# Fitting a minibinder to a MalT-like TPR surface

The site on this MalT-like TPR region domain-containing protein from Desulfovibrionaceae posed a problem of mixed chemistry. Its helices displayed methionine, alanine, isoleucine and leucine among asparagines and charged side chains, so a binder had to cover nonpolar surface without stranding polar groups away from water.

Target sequence: MCVAKEIGALSKAGMAAMAEGNYMNAEFMMHQAIRRAEQLGVDTYTAKLKNNYGIILNLQGKNQEAATYFDDALTTITRTIGTENKLYRVIEANLHDARTAQV

Starting minibinder, 77 residues: MTAREKKIIPAVLALLDMGNRSELKSFLKSLTASELAVVGRVVNGRIATSSPSVRLTDEEAKLFEEVYGEVMEEAAQ

All structures and binding effects described here were computed, and however plausible, none was measured. Each design was compared with the parent, meaning the best design so far. Residues belong to the binder unless assigned to the target.

## The facing helices

The first design had arginine in place of Phe27, a helix 2 residue that rested against target Ala19. It came out far behind in the prediction. No reliable bound arrangement emerged, probably because a charged group suited this nonpolar patch poorly.

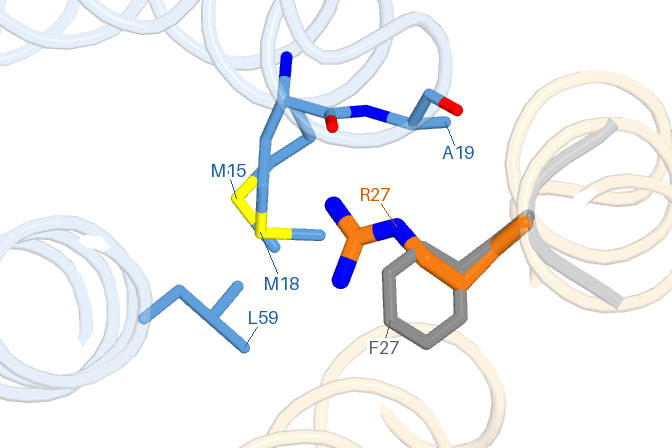
Arginine (orange) in place of Phe27 (gray), laid onto the parent's pose, with target Met15, Met18, Ala19 and Leu59 in blue. Throughout, dashed lines are the polar contacts of just the one model drawn; a bond that most other predictions lack is treated as absent in the text.

The next combined glutamate in place of Ala14 with alanine in place of Leu56. Ala14, on helix 1, grazed target Met15, Asn52 and Ile55, while the loop residue Leu56 brushed target Lys86. Predicted binding was greatly reduced, and the binder's placement became uncertain. A crowded carboxylate or a loosened loop could have been responsible.

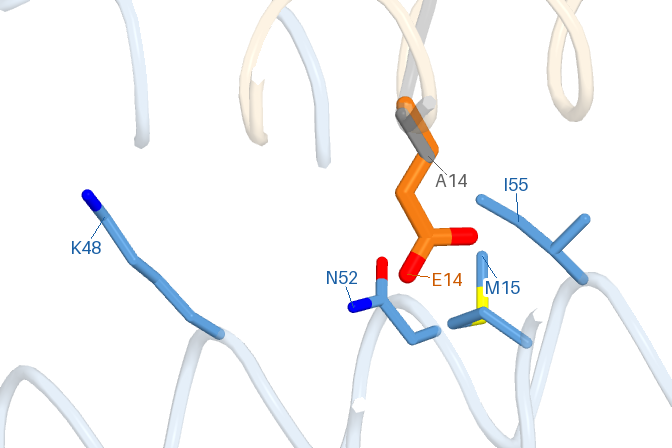
Glutamate in place of Ala14, laid onto the parent's pose, with target Met15, Lys48, Asn52 and Ile55.

Threonine in place of Ser26 altered a helix 2 residue that only just reached target Ala19. The mutation was computed to be favorable, and this design became the parent. Thr26 lay against target Ala19 and Glu20, suggesting that its extra methyl group filled a small gap.

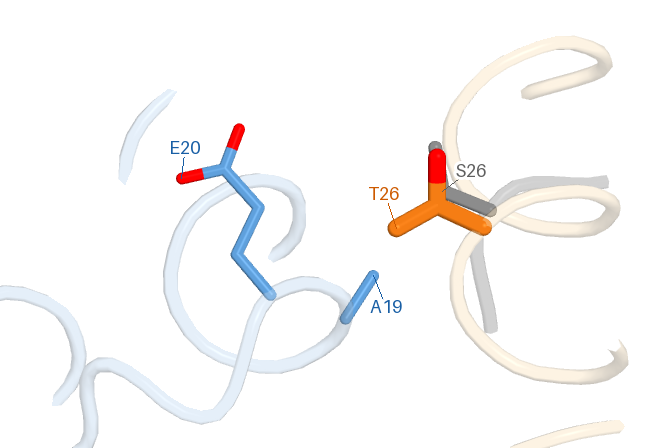
Threonine in place of Ser26, with target Ala19 and Glu20.

One design carried histidine in place of Lys7, tyrosine in place of Pro10, glutamate in place of Asn20 and tyrosine in place of Thr26. On helix 1, Lys7 touched target Asn58 and Leu59 and hydrogen-bonded to the target's Asn63 and Asn58 backbone, while Pro10 met target Ile55 and Asn94. The loop residue Asn20 skimmed target Lys12 and Met15, and Thr26 covered target Ala19 and Glu20.

The set was predicted to be very harmful and gave no dependable complex. The tyrosines may have been too bulky, but no single mutation could be blamed.

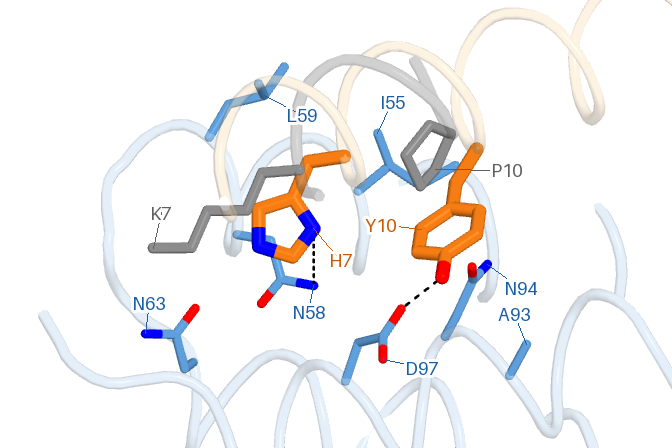
Histidine in place of Lys7 and tyrosine in place of Pro10, with target Ile55, Asn58, Leu59, Asn63, Ala93, Asn94 and Asp97.

Alanine in place of Pro10 changed only the residue facing target Ile55 and Asn94. This design came out ahead in the prediction and was carried forward. Ala10 kept just the contact with target Ile55, and Phe27 lost one with target Leu59, so contacts did not explain the gain. Alanine may have steadied helix 1 by supplying the backbone hydrogen-bond donor that proline lacks.

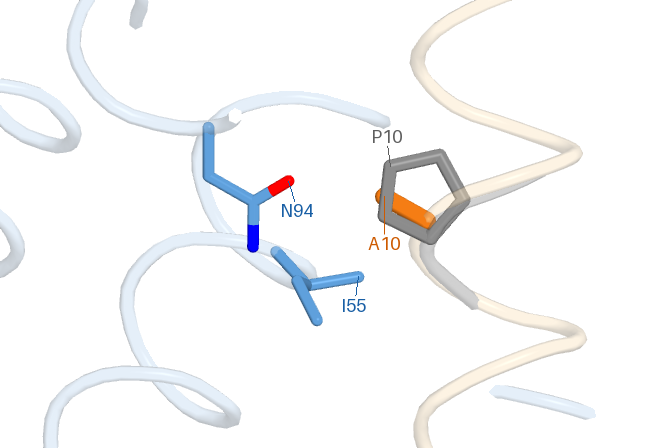
Alanine in place of Pro10, with target Ile55 and Asn94.

## The loops and the edge of helix 2

Aspartate in place of Leu56 put a negative charge where leucine had lightly touched target Lys86. It was computed to be strongly unfavorable. Asp56 found no lasting partner, and the binder lost Glu23's salt bridge to target Lys12, Ser53's contact with target Arg89 and Arg55's backbone hydrogen bond to target Lys86. Leucine had probably helped to hold the loop in shape.

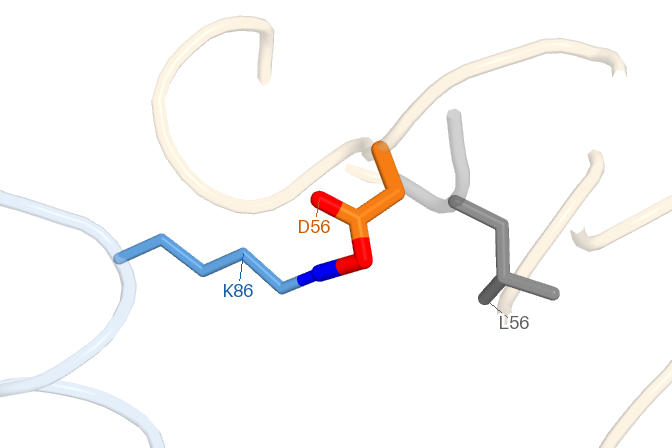
Aspartate in place of Leu56, with target Lys86.

On helix 2, tyrosine went in place of Ser30, which had grazed target Ala19. Predicted binding fell steeply. The binder had no well-defined position, perhaps because a broad, rigid ring could not fit so near the target helix.

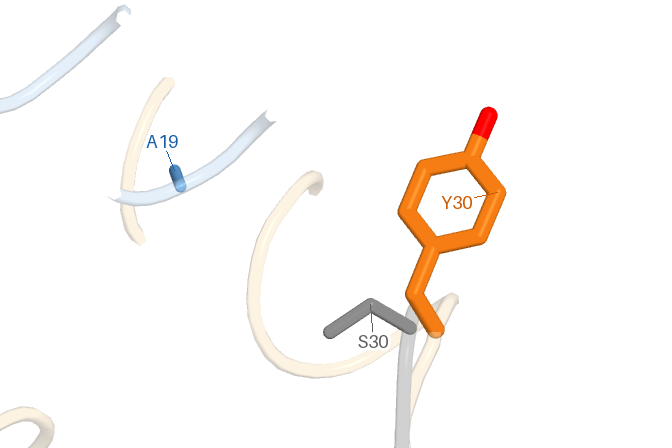
Tyrosine in place of Ser30, laid onto the parent's pose, with target Ala19.

Tryptophan in place of Asn20 enlarged the loop residue that skimmed target Lys12 and Met15. The design came out behind in the prediction. Trp20 pressed against target Ser11, Lys12 and Met15, but binder Met18 parted from target Met15, and Glu23 lost its salt bridge to target Lys12. The ring apparently gained contact at its neighbors' expense.

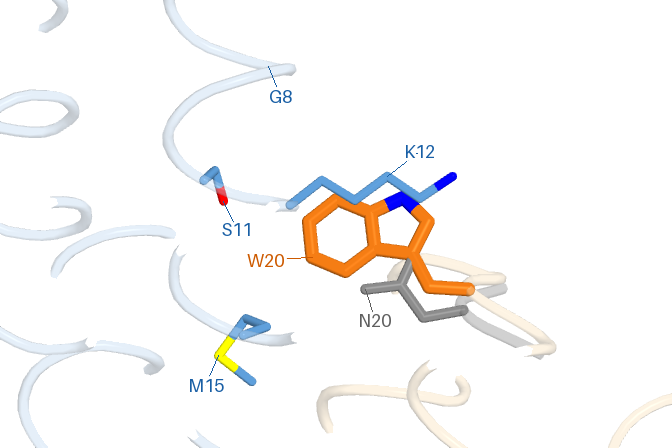
Tryptophan in place of Asn20, with target Gly8, Ser11, Lys12 and Met15.

## Helix 1 and the surrounding contacts

Leucine in place of Lys6 removed the charge from a helix 1 residue lying against target Asp97. This was predicted to be very harmful. The binder adopted a different pose, with Leu6 on target Ala19, Leu59 and Gln60. Lysine near the acidic side chain may have helped to set the original orientation.

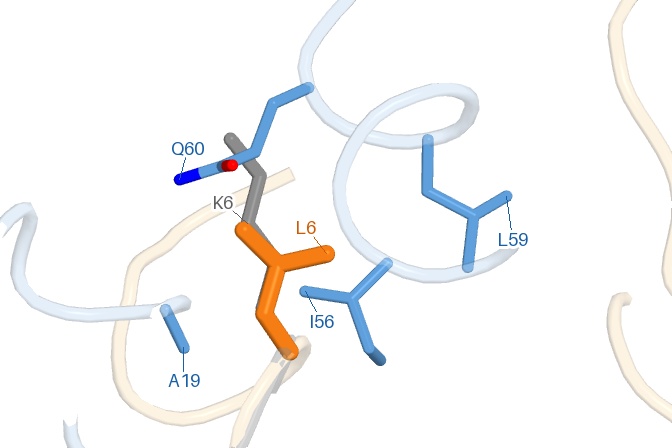
Leucine in place of Lys6, with the parent laid onto the new pose beside target Ala19, Ile56, Leu59 and Gln60.

Asparagine in place of Lys6 was paired with lysine in place of Phe27, changing the partners of target Asp97 and Ala19, respectively. The pair finished far behind in the prediction, without a trustworthy pose. This echoed the earlier positive charge at position 27, although either mutation could have contributed.

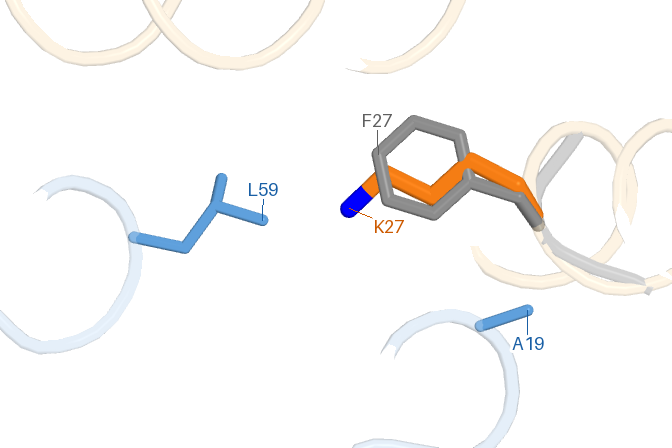
Lysine in place of Phe27, laid onto the parent's pose, with target Ala19 and Leu59.

Another design had tryptophan in place of Ala3, asparagine in place of Lys6, methionine in place of Lys7 and phenylalanine in place of Pro52. On helix 1, Ala3 had met target Ala101, Lys6 target Asp97, and Lys7 target Asn58, Leu59 and Asn63. Pro52, in a loop, had no regular partner.

Predicted binding was sharply reduced. Trp3 and Asn6 kept the same partners, Phe52 brushed target Arg89, and Ser53 lost that contact. Met7 touched target Asn58, Leu59 and Asp97 but lacked lysine's hydrogen bonds, one possible cost among several.

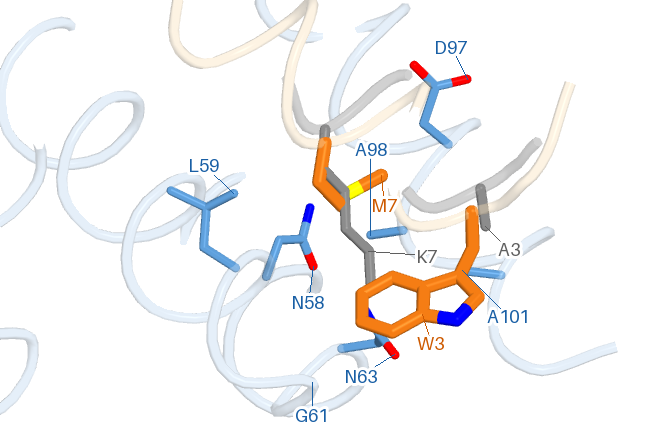
Methionine in place of Lys7 and tryptophan in place of Ala3, with target Asn58, Leu59, Gly61, Asn63, Asp97, Ala98 and Ala101.

Leucine in place of Asp17 came with glycine in place of Leu56. Asp17, on helix 1, had formed a salt bridge with target Lys48, and Leu56 had grazed target Lys86. The combination was computed to be highly unfavorable and yielded no convincing complex. Losing the ion pair, making the loop more flexible, or both could explain this.

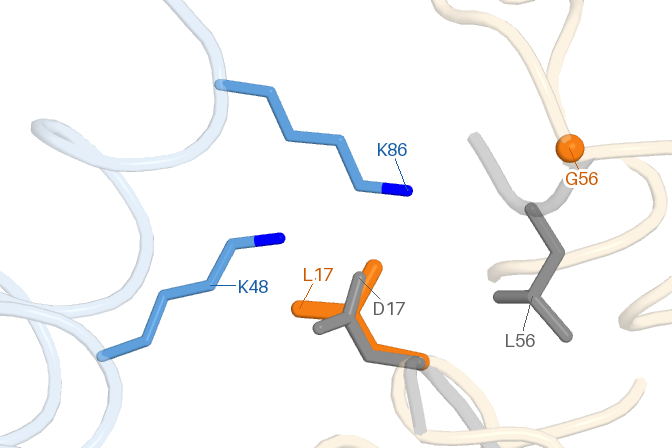
Leucine in place of Asp17 and glycine in place of Leu56, laid onto the parent's pose, with target Lys48 and Lys86.

Histidine in place of Lys7 was then combined with threonine in place of Ser53. Lys7 had engaged target Asn58, Leu59 and Asn63, while the loop residue Ser53 lay against target Arg89. Predicted binding was improved, and both mutations entered the parent.

His7 gave up the hydrogen bond to target Asn58's backbone, but kept the other interactions and reached target Asp97. Thr53 stayed on target Arg89. A compact polar ring plausibly suited position 7, though its share of the gain was not isolated.

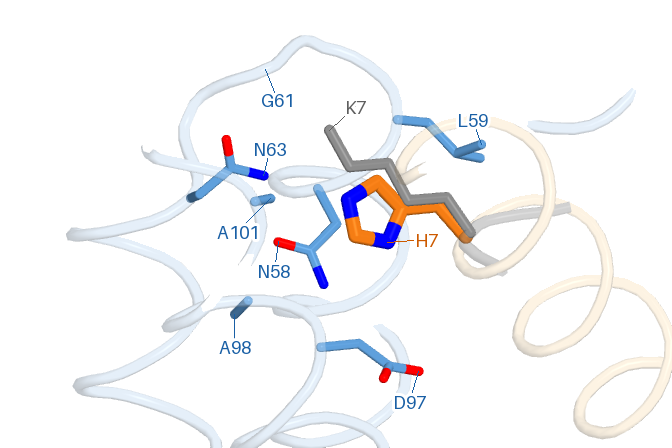
Histidine in place of Lys7, with target Asn58, Leu59, Gly61, Asn63, Asp97, Ala98 and Ala101.

## Around the polar rim

The next design had leucine in place of Asn20, arginine in place of Ser30, aspartate in place of Ser51 and tyrosine in place of Thr53. Asn20 had skimmed target Lys12 and Met15, and Ser30 target Ala19. In the loop, Ser51 had no persistent partner and Thr53 met target Arg89. Together the mutations were predicted to be helpful, and all were kept.

Leu20 settled against target Lys12 and Met15, and Tyr53 spread across target Glu84, Asn85 and Arg89. Arg30, more flexible than the earlier tyrosine, touched target Glu20 and hydrogen-bonded to target Ala19's backbone. Asp51 remained unengaged. The wider coverage seemingly outweighed the loss of His7's contact with target Leu59 and of the salt bridges from Glu23 and Glu60 to target Lys12 and Lys86.

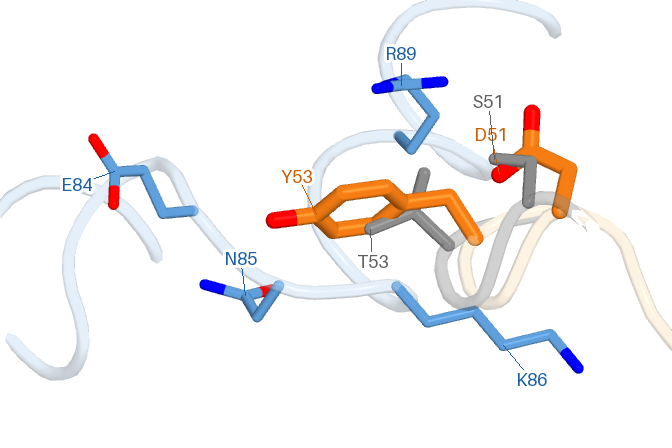
Tyrosine in place of Thr53 and aspartate in place of Ser51, with target Glu84, Asn85, Lys86 and Arg89.

Glutamine in place of His7 was tried with valine in place of Ala10, glutamine in place of Val54 and tryptophan in place of Arg55. His7 had contacted target Asn58, Asn63 and Asp97, and Ala10 target Ile55. In the loop, Val54 brushed target Lys86, to which Arg55 made a backbone hydrogen bond. Predicted binding was reduced.

Gln7 touched only target Asn58, bonding to its backbone, and Gln54 had no stable contact. Val10 and Trp55 preserved their predecessors' interactions. Lys6 traded packing for a salt bridge with target Asp97, and Tyr53 reached target Lys86. The missing hydrogen bond to target Asn63 may have contributed to the decline.

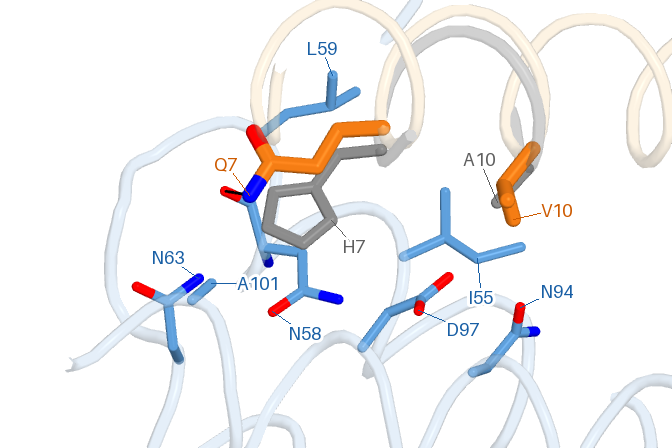
Glutamine in place of His7 and valine in place of Ala10, with target Ile55, Asn58, Leu59, Asn63, Asn94, Asp97 and Ala101.

Alanine in place of Glu23 shortened a helix 2 residue resting on target Ala16. Predicted binding was essentially unchanged, and the parent was retained. Ala23 kept that contact, binder Met18 gained target Lys12, and Leu20 lost target Met15. With its salt bridge already gone, the carboxylate had probably contributed little.

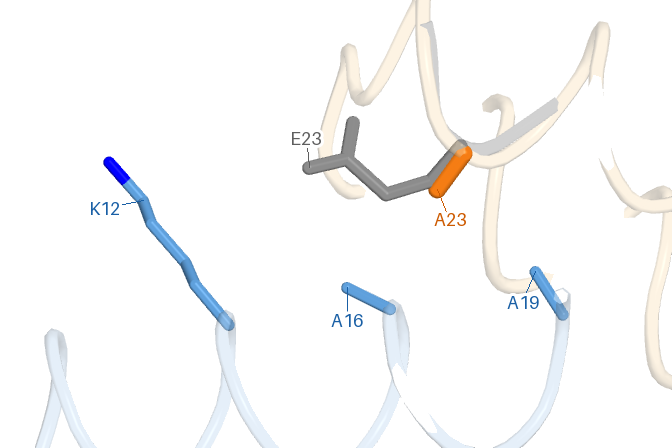
Alanine in place of Glu23, with target Lys12, Ala16 and Ala19.

## The whole interface

The best design carried His7, Ala10, Leu20, Thr26, Arg30, Asp51 and Tyr53. It came out far ahead of the start in the prediction, with a confidently modelled interface.

Final sequence: MTAREKHIIAAVLALLDMGLRSELKTFLKRLTASELAVVGRVVNGRIATSDPYVRLTDEEAKLFEEVYGEVMEEAAQ

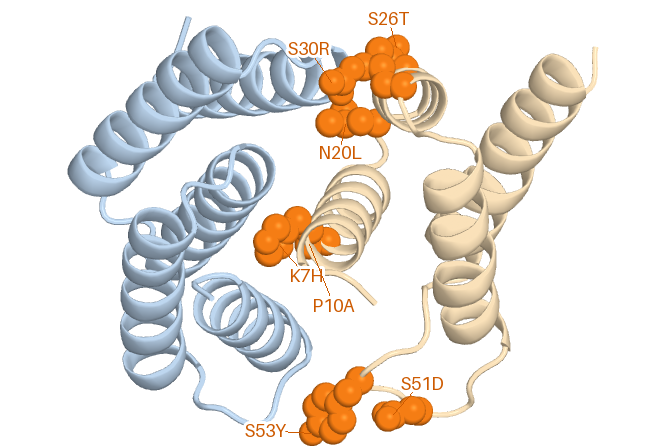
The final complex, with the target pale blue, the binder pale orange and side chains that differ from the start as orange spheres.

On helix 1, the predictions favored lysine at position 6 beside target Asp97, a side chain at 7 able to hydrogen-bond to target Asn63, and a small helix former at 10 against target Ile55. Binder Ala11, Leu15 and Met18, never varied, covered the target's methionines. Around target Ala19, the preference was for threonine at 26 and nonpolar phenylalanine at 27. Leucine at 20, arginine at 30 and tyrosine at 53 were favored as a group, along with Asp51.

The predictions disfavored positive charge at 27, bulky rings at 20 and 30, and every design that replaced Lys6 or Leu56, even though Leu56 itself scarcely reached the target.